Mutating a minibinder against orotidine 5'-phosphate decarboxylase

The binder covered a mostly helical patch on orotidine 5'-phosphate decarboxylase from Hyphomicrobiales. Small and aliphatic side chains filled the middle of the patch, and loops bearing charged residues bordered it. The 66-residue minibinder lay across this surface mainly with its second and third helices. All structures and binding effects described here were computed, and experiments might show something different.

Target sequence: MPEFDVWNPSPRERLIVPLDVASVDEACRAVDDLGDAVSFYKLGFQLLYASGFDLINTLKLAGKQVFIDLKLLDIDNTVKCGVESLARLGGTFLTIHAYPHAMRAAVEGRGANDLKLLGVTVMTNFDDEMLKEAGYRERANALVIKRSVQAKAAGMDGVICSAAEASAIRALVGRDLLLVTPGIRPADQSADDQRRIMTPGMAIENGSDYLVVGRPVLNAENRRAAADAIVREIETALDKRGGK

Starting binder: SRILTKKEVTRIFERALKKFSGTLREITQIAFEYWKASGRILTERFLRIILKFILGEKFDSLDFSV

Predicted structure:
């Protein structure tokens, strides 16, 4: 099998499935059921706090890529030391809240390891009112641009962004940052009341590199077929985008 | 979409910086400095995407002629 190149992934390697489940046993069953259809998993707070850190090595030994979604934010030395420890776990992606001090500390802690660092610029469910309430003077879109530029300057490898944000970030930064986009749903599975759908194809066309797709895969009657359909949609969209 | 010259891109950014203030101006300046340092070629479409995203509804008042 060709070696994984994080900057030039295959269509299948662009699909990330979040293991948002309450136990390692349930996560392992999903991974077994999906087999070779999914090569890249995300571990978030729910599973990590349910002994999910132990699963990272198991996934790596099974040839899977792992996105550790911790959204680290702490004082400089704590972030640095935490990233040093996390880099030894063999994960592929790690999220850091895109505060300049934390991003610089994370890059320092990552050092020469292969771990790619992703900045959370503005959480995708935040709007302008939530930001104002939290004390920010910037609107969400403006802050996303500011934090993306700061992420690149700090030496981060990419950012988390919505598909709506991806086109603007990509237009500004070109290929300087990886764009990882959550909240993606295939059109057929979003017929239930979601009037504005961001599909895998739309996200890729907008410039996303990696897509996080959860329930449309994990809750599908045939999980492998659902994953394969998303991969085919990614491939079609990449061809329209010029392959990259 | 038409490729813009560096002078054309600069002119449009400078119009935005003159017209807007506060955080809109600050973020526009950050994007402008990033583009200058990167040396990237921008199409009119890409520049409109960037500035519409930053400025939101206020984009409509920006003179985009070159």
């Amino acid at each position: 099998m060709p070696e994984f190149d994080v900057w030039n992934p295959s269509p299948r390697e662009r699909l990330i499935v979040p293991l948002d489940v309450a136990s390692v046993d349930e996560a392992c069953r999903a991974v077994d059921d999906l087999g070779d259809a999914v090569s890249f998993y995300k571990l978030g707070f729910q599973l990590l706090y349910a002994s999910g850190f132990d699963l990272i090595n198991t996934l790596k030994l099974a040839g899977k890529q792992v996105f550790i979604d911790l959204k680290l934010l702490d004082i400089d030395n704590t972030v640095k030391c935490g990233v040093e420890s996390l880099a030894r776990l063999g994960g592929t992606f790690l999220t850091i809240h895109a505060y300049p001090h934390a991003m610089r500390a994370a890059v320092e802690g990552r050092g020469a390891n292969d771990l790619k660092l992703l900045g959370v610029t503005v959480m995708t469910n935040f709007d302008d009112e939530m930001l104002k309430e939290a004390g920010y003077r910037e609107r969400a879109n403006a802050l996303v641009i500011k934090r993306s530029v700061q992420a690149k300057a700090a030496g981060m490898d990419g950012v988390i962004c919505s598909a709506a944000e991806a086109s603007a970030i990509r237009a500004l930064v070109g290929r300087d940052l990886l764009l990882v986009t959550p909240g993606i749903r295939p059109a057929d599975q979003s017929a239930d009341d979601q009037r504005r759908i961001m599909t895998p194809g739309m996200a890729i066309e907008n410039g996303s590199d990696y897509l996080v797709v959860g329930r449309p895969v994990l809750n599908a009657e045939n999980r492998r077929a659902a994953a394969d359909a998303i991969v085919r949609e990614i491939e079609t969209a990449l061809d329209k985008r010029g392959g990259k | 979409s038409r490729i813009l010259t560096k002078k054309e891109v600069t002119r449009i950014f400078e119009r935005a910086l003159k017209k807007f203030s506060g955080t809109l101006r600050e973020i526009t300046q950050i994007a402008f400095e990033y583009w200058k340092a990167s040396g990237r070629i921008l199409t009119e479409r890409f520049l409109r995407i960037i500035l519409k995203f930053i400025l939101g509804e206020k984009f409509d008042s920006l003179d985009f002629s070159v």

Each candidate was made from the best design so far and compared with it.

The first candidate paired E26P with R40V and was predicted to destabilize the complex severely. In the starting binder, Glu26 formed a salt bridge with target Arg137, and Arg40 hydrogen-bonded to the backbone of target Ala171 and Leu172. The candidate could not be placed reliably. Proline may have disrupted the helix, and valine cannot donate side-chain hydrogen bonds, but the two effects were inseparable.

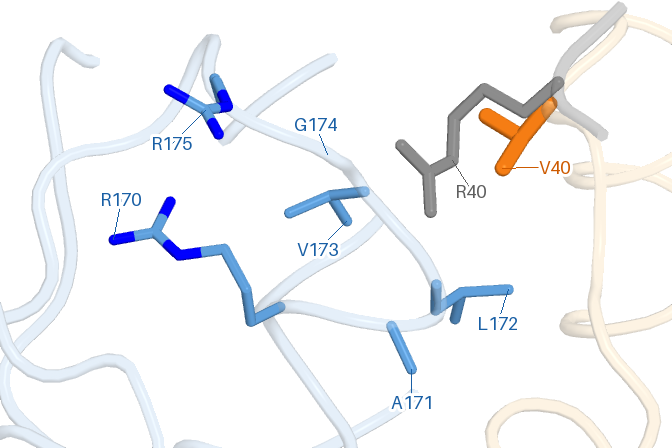
R40V near target Ala171, Leu172 and Val173, with the old side chain gray, the new one orange and target residues blue. In every panel, a dashed line is a polar contact in that particular model; the text goes by what most predictions agree on, which may be fewer bonds.

E26A with I27W was expected to hurt binding badly. Binder Ile27 had rested against target Ala142, Ile145 and Lys146. Again no dependable binding mode emerged. Tryptophan may have been too large for that space, though alanine also removed the charge that paired with target Arg137.

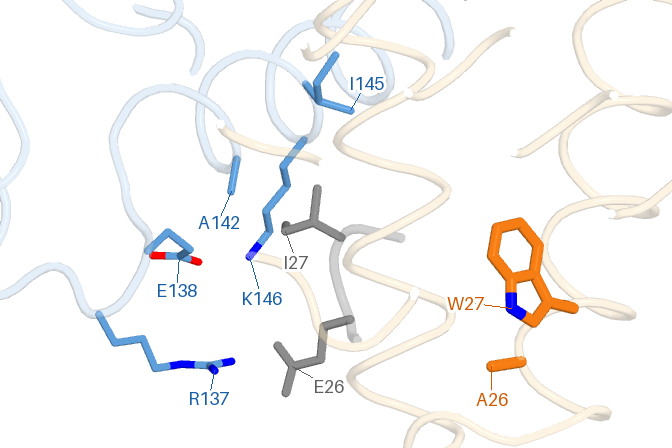
I27W and E26A, laid onto the earlier design's pose, beside target Arg137, Ala142, Ile145 and Lys146.

Next came I27V, which was predicted to stabilize the complex. Valine kept the contacts with target Ala142 and Ile145 while drawing back from Lys146. Being one carbon smaller than isoleucine, it perhaps fitted more comfortably between the helices. This became the best design so far.

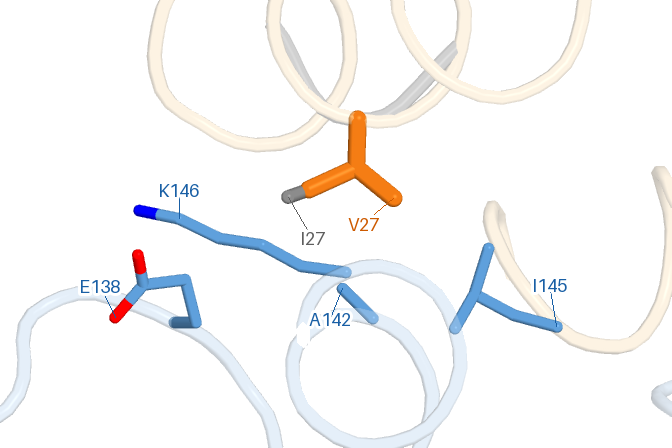
I27V beside target Ala142, Ile145 and Lys146.

For A31Q, the prediction was a large loss of stability. Binder Ala31 had sat against target Leu172, and the glutamine candidate had no trustworthy pose. A longer, polar side chain probably found neither room nor hydrogen-bond partners in this hydrophobic spot.

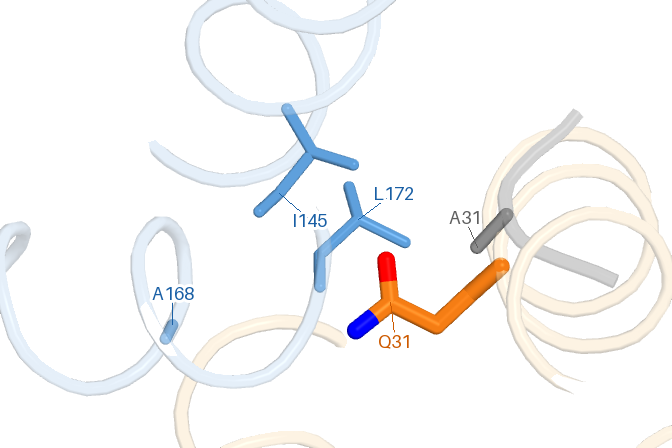
A31Q near target Ile145, Ala168 and Leu172.

F53L was expected to hurt considerably. Binder Phe53 had lain among target Asn141, Val144, Ile145, Glu165 and Ala168. Leucine lost Val144, and the residue's backbone hydrogen bond moved from Asn141 to Arg139. Polar contacts gained by binder Glu26 and Ile54 did not compensate, suggesting that the broad, flat ring mattered.

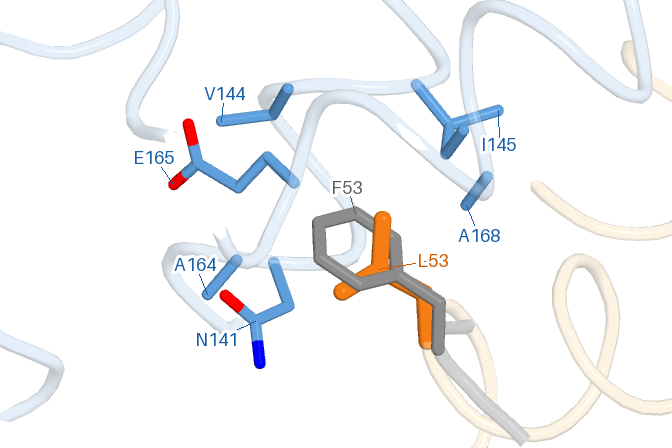
F53L among target Asn141, Val144, Ile145, Glu165 and Ala168.

Combining L42I and E57W left predicted stability about unchanged. Binder residue 42 only grazed target Ala171 in either form. Tryptophan gave up Glu57's salt bridge with target Arg139 and found no lasting partner, while the bridge from binder Glu26 to target Arg137 reappeared, possibly offsetting that loss. Neither mutation was kept.

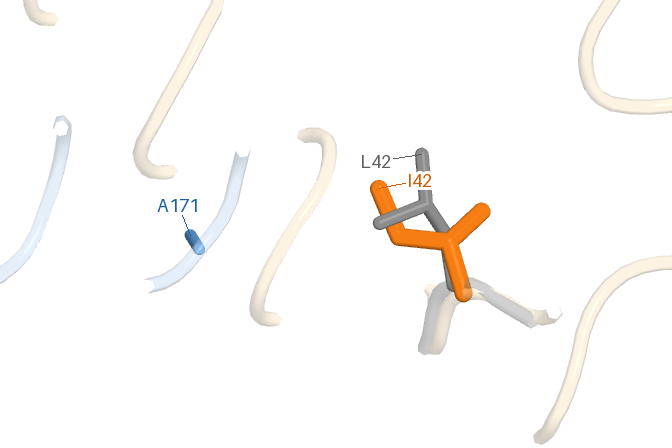
L42I near target Ala171.

T23A together with L42M was expected to help. Like the threonine before it, binder Ala23 touched target Arg137 and Glu138, and Met42 remained at the fringe of target Ala171. Alanine generally suits helices better than threonine, and the Glu26 salt bridge returned, but the contacts did not single out a cause. Both mutations joined I27V in the best design so far.

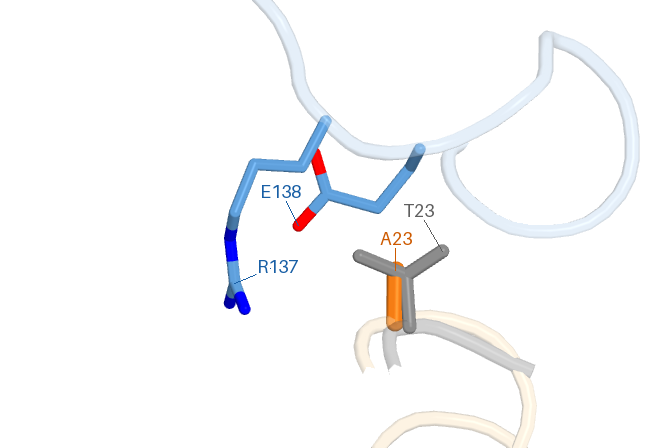
T23A beside target Arg137 and Glu138.

A candidate carrying R40L and I50L was predicted to destabilize the complex. Binder Leu40 touched target Val173 but lacked arginine's hydrogen bonds to the backbone of Ala171 and Leu172. Binder Leu50 stayed on target Leu172 and traded Ala171 for Ile145. The missing hydrogen bonds were a plausible cause, though either mutation could have contributed.

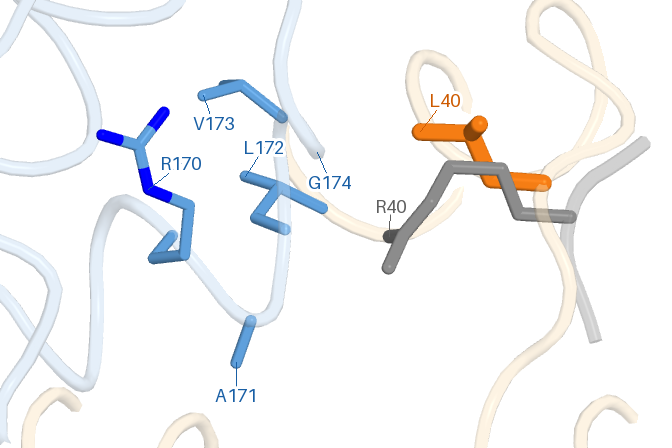
R40L near target Ala171, Leu172, Val173 and Gly174.

R40K was expected to make little difference. Lysine also gave up the backbone hydrogen bonds, but it leaned on target Val173 and formed a salt bridge with Asp176. One polar interaction apparently stood in for another. The best design so far retained arginine.

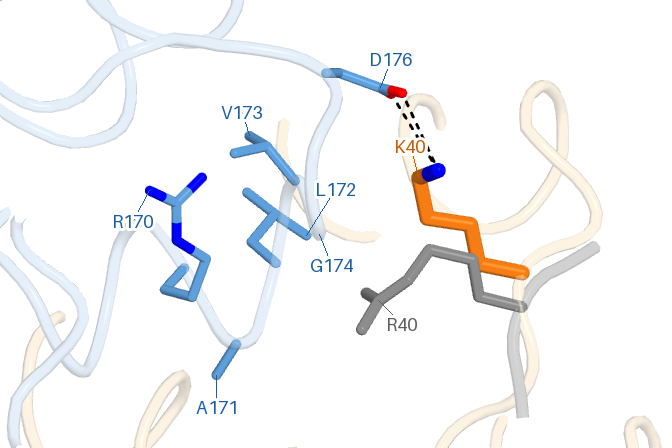
R40K near target Leu172, Val173 and Asp176.

With R40M, the complex was predicted to be much less stable. Methionine reached target Val173 and Gly174 but replaced none of the lost hydrogen bonds. A target helix ends here, exposing backbone carbonyls close to Asp176, so a long side chain without a polar tip was probably a poor match.

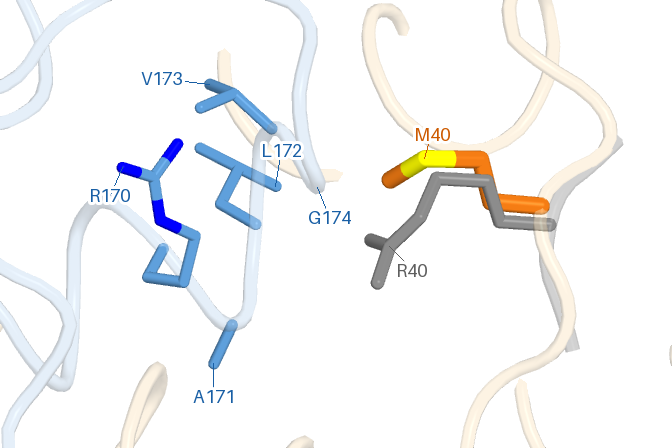
R40M near target Ala171, Leu172, Val173 and Gly174.

The mutation I30Q was expected to hurt. Binder Ile30 had nestled against target Lys146 and Val149, whereas glutamine only brushed them. Valine and the carbon chain of lysine offer a nonpolar surface, which a branched hydrocarbon likely covered better than an amide.

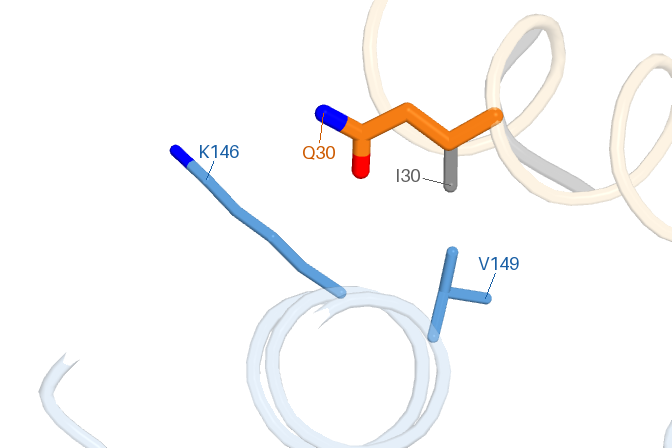
I30Q beside target Lys146 and Val149.

Together, A23Y and R40N had a roughly neutral predicted effect. Binder Tyr23 kept target Arg137 and Glu138 and extended to Arg139 and Ala142. Binder Asn40 lost arginine's hydrogen bonds and merely skimmed the target around Val173 and Asp176. A gain at one site may have balanced a loss at the other, or a small polar residue may simply have been tolerated. The pair was not carried forward.

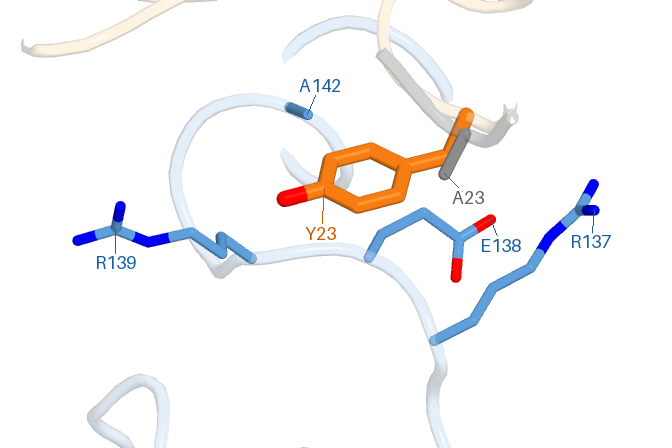
A23Y beside target Arg137, Glu138, Arg139 and Ala142.

A31M plus I54Y was predicted to destabilize the complex sharply. Binder Met31 added target Ile145 to alanine's contact with Leu172, and binder Tyr54 spread from Ile145 onto Asn141 and Ala142. Meanwhile, binder Arg40 slipped off target Gly174. The larger side chains touched more of the target but may have wedged the helices apart.

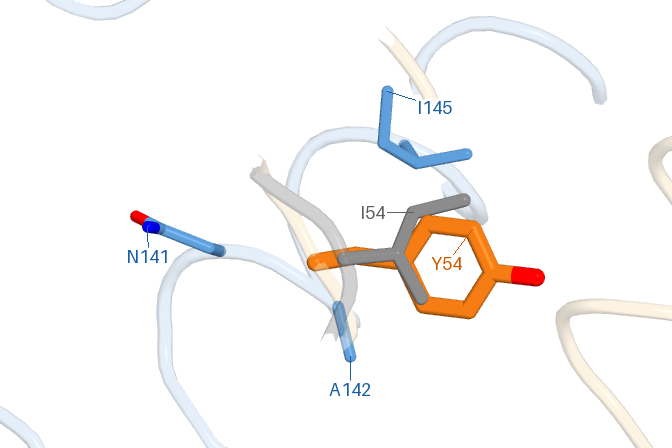
I54Y near target Asn141, Ala142 and Ile145.

Introducing Y34W and F53M was expected to hurt a great deal. Binder Tyr34 had lain against target Val149, Lys152, Leu172 and Val173 and hydrogen-bonded to Asp176. Tryptophan exchanged Val173 for Ala153 and bonded to the Leu172 backbone instead. Binder Met53 kept phenylalanine's neighbors, but its backbone bond shifted to target Arg139, as leucine's had, and binder Arg40 lost target Gly174. Losing either the hydroxyl or the ring could have been costly.

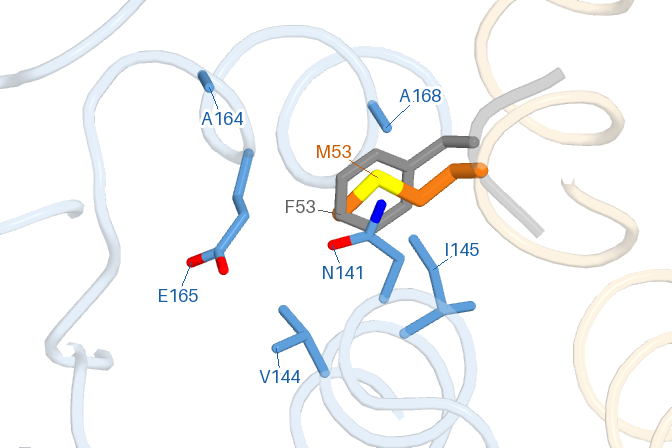
F53M among target Asn141, Val144, Ile145, Glu165 and Ala168.

When I30Q was combined with F53H, the candidate was predicted to destabilize the complex. Binder Gln30 touched target Lys146 but not Val149. Binder His53 hydrogen-bonded to the backbone of target Asn141 and lost Val144. Since I30Q alone had a similar predicted cost, histidine may have added little harm, perhaps because it preserved a flat ring.

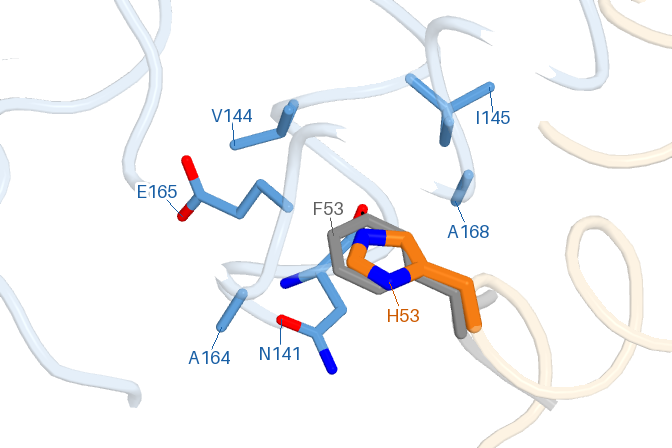
F53H among target Asn141, Val144, Ile145, Glu165 and Ala168.

I54F was expected to hurt substantially. Binder Ile54 had rested on target Ile145, but phenylalanine moved to Ala142. Farther away, binder Tyr34 lost its hydrogen bond to target Asp176, and binder Arg40 left target Gly174. These distant changes suggested that a ring here shifted the whole binder, which would also fit the I54Y candidate.

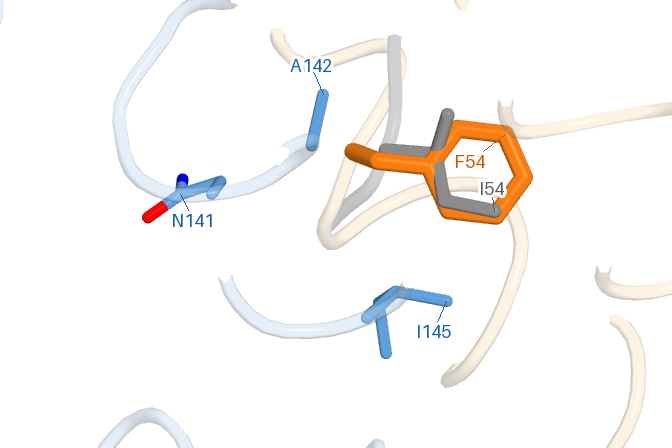
I54F near target Asn141, Ala142 and Ile145.

The pairing of L24D and F46E was predicted to stabilize the complex. Binder Leu24 had made no consistent contact, whereas aspartate formed a salt bridge with target Arg139. Binder Glu46 still touched target Ala171, as phenylalanine had. The new charge pair was a plausible source of the gain, although neither mutation was tested alone. Both were kept.

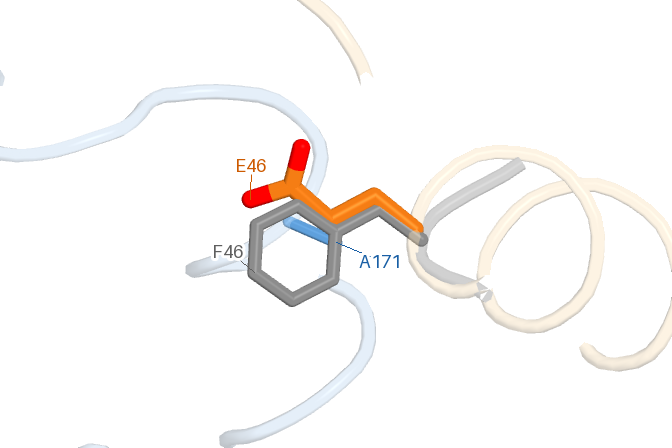
F46E beside target Ala171.

That candidate was the best overall. It carried T23A, L24D, I27V, L42M and F46E, had a confidently modelled interface, and was predicted to form a far more stable complex than the starting binder.

Final binder: SRILTKKEVTRIFERALKKFSGADREVTQIAFEYWKASGRIMTERELRIILKFILGEKFDSLDFSV

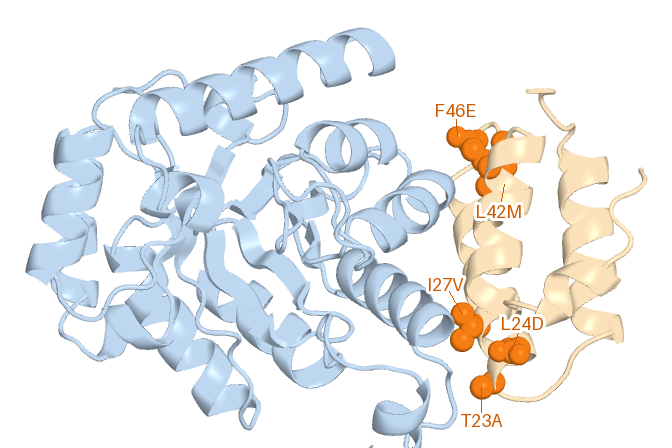
The whole final complex, with the target pale blue, the binder pale orange and side chains that differ from the start as orange spheres.

On this target, the predictions favored a closely fitted hydrophobic center. Around target Ala142, Ile145, Val149 and Leu172, that meant binder Val27, Ile30, Ala31 and Ile54, with Ile49 and Ile50 covering target Ala168 and Ala171. Binder position 53 was best served by phenylalanine reaching target Val144. Tyr34 combined nonpolar contact with a hydrogen bond to target Asp176, though it was never varied alone.

At the borders, the predictions favored complementary charge: arginine or lysine at binder position 40, facing the target's helix end and Asp176, and acidic residues at 24 and 26, facing target Arg139 and Arg137. Binder positions 23, 42 and 46 appeared more accommodating, on the evidence of paired mutations. The choices to avoid were those in candidates expected to bind less well: bulky residues at 27, 31 or 54, glutamine at 30, an aliphatic replacement for Phe53, proline at 26 and a hydrophobic side chain at 40.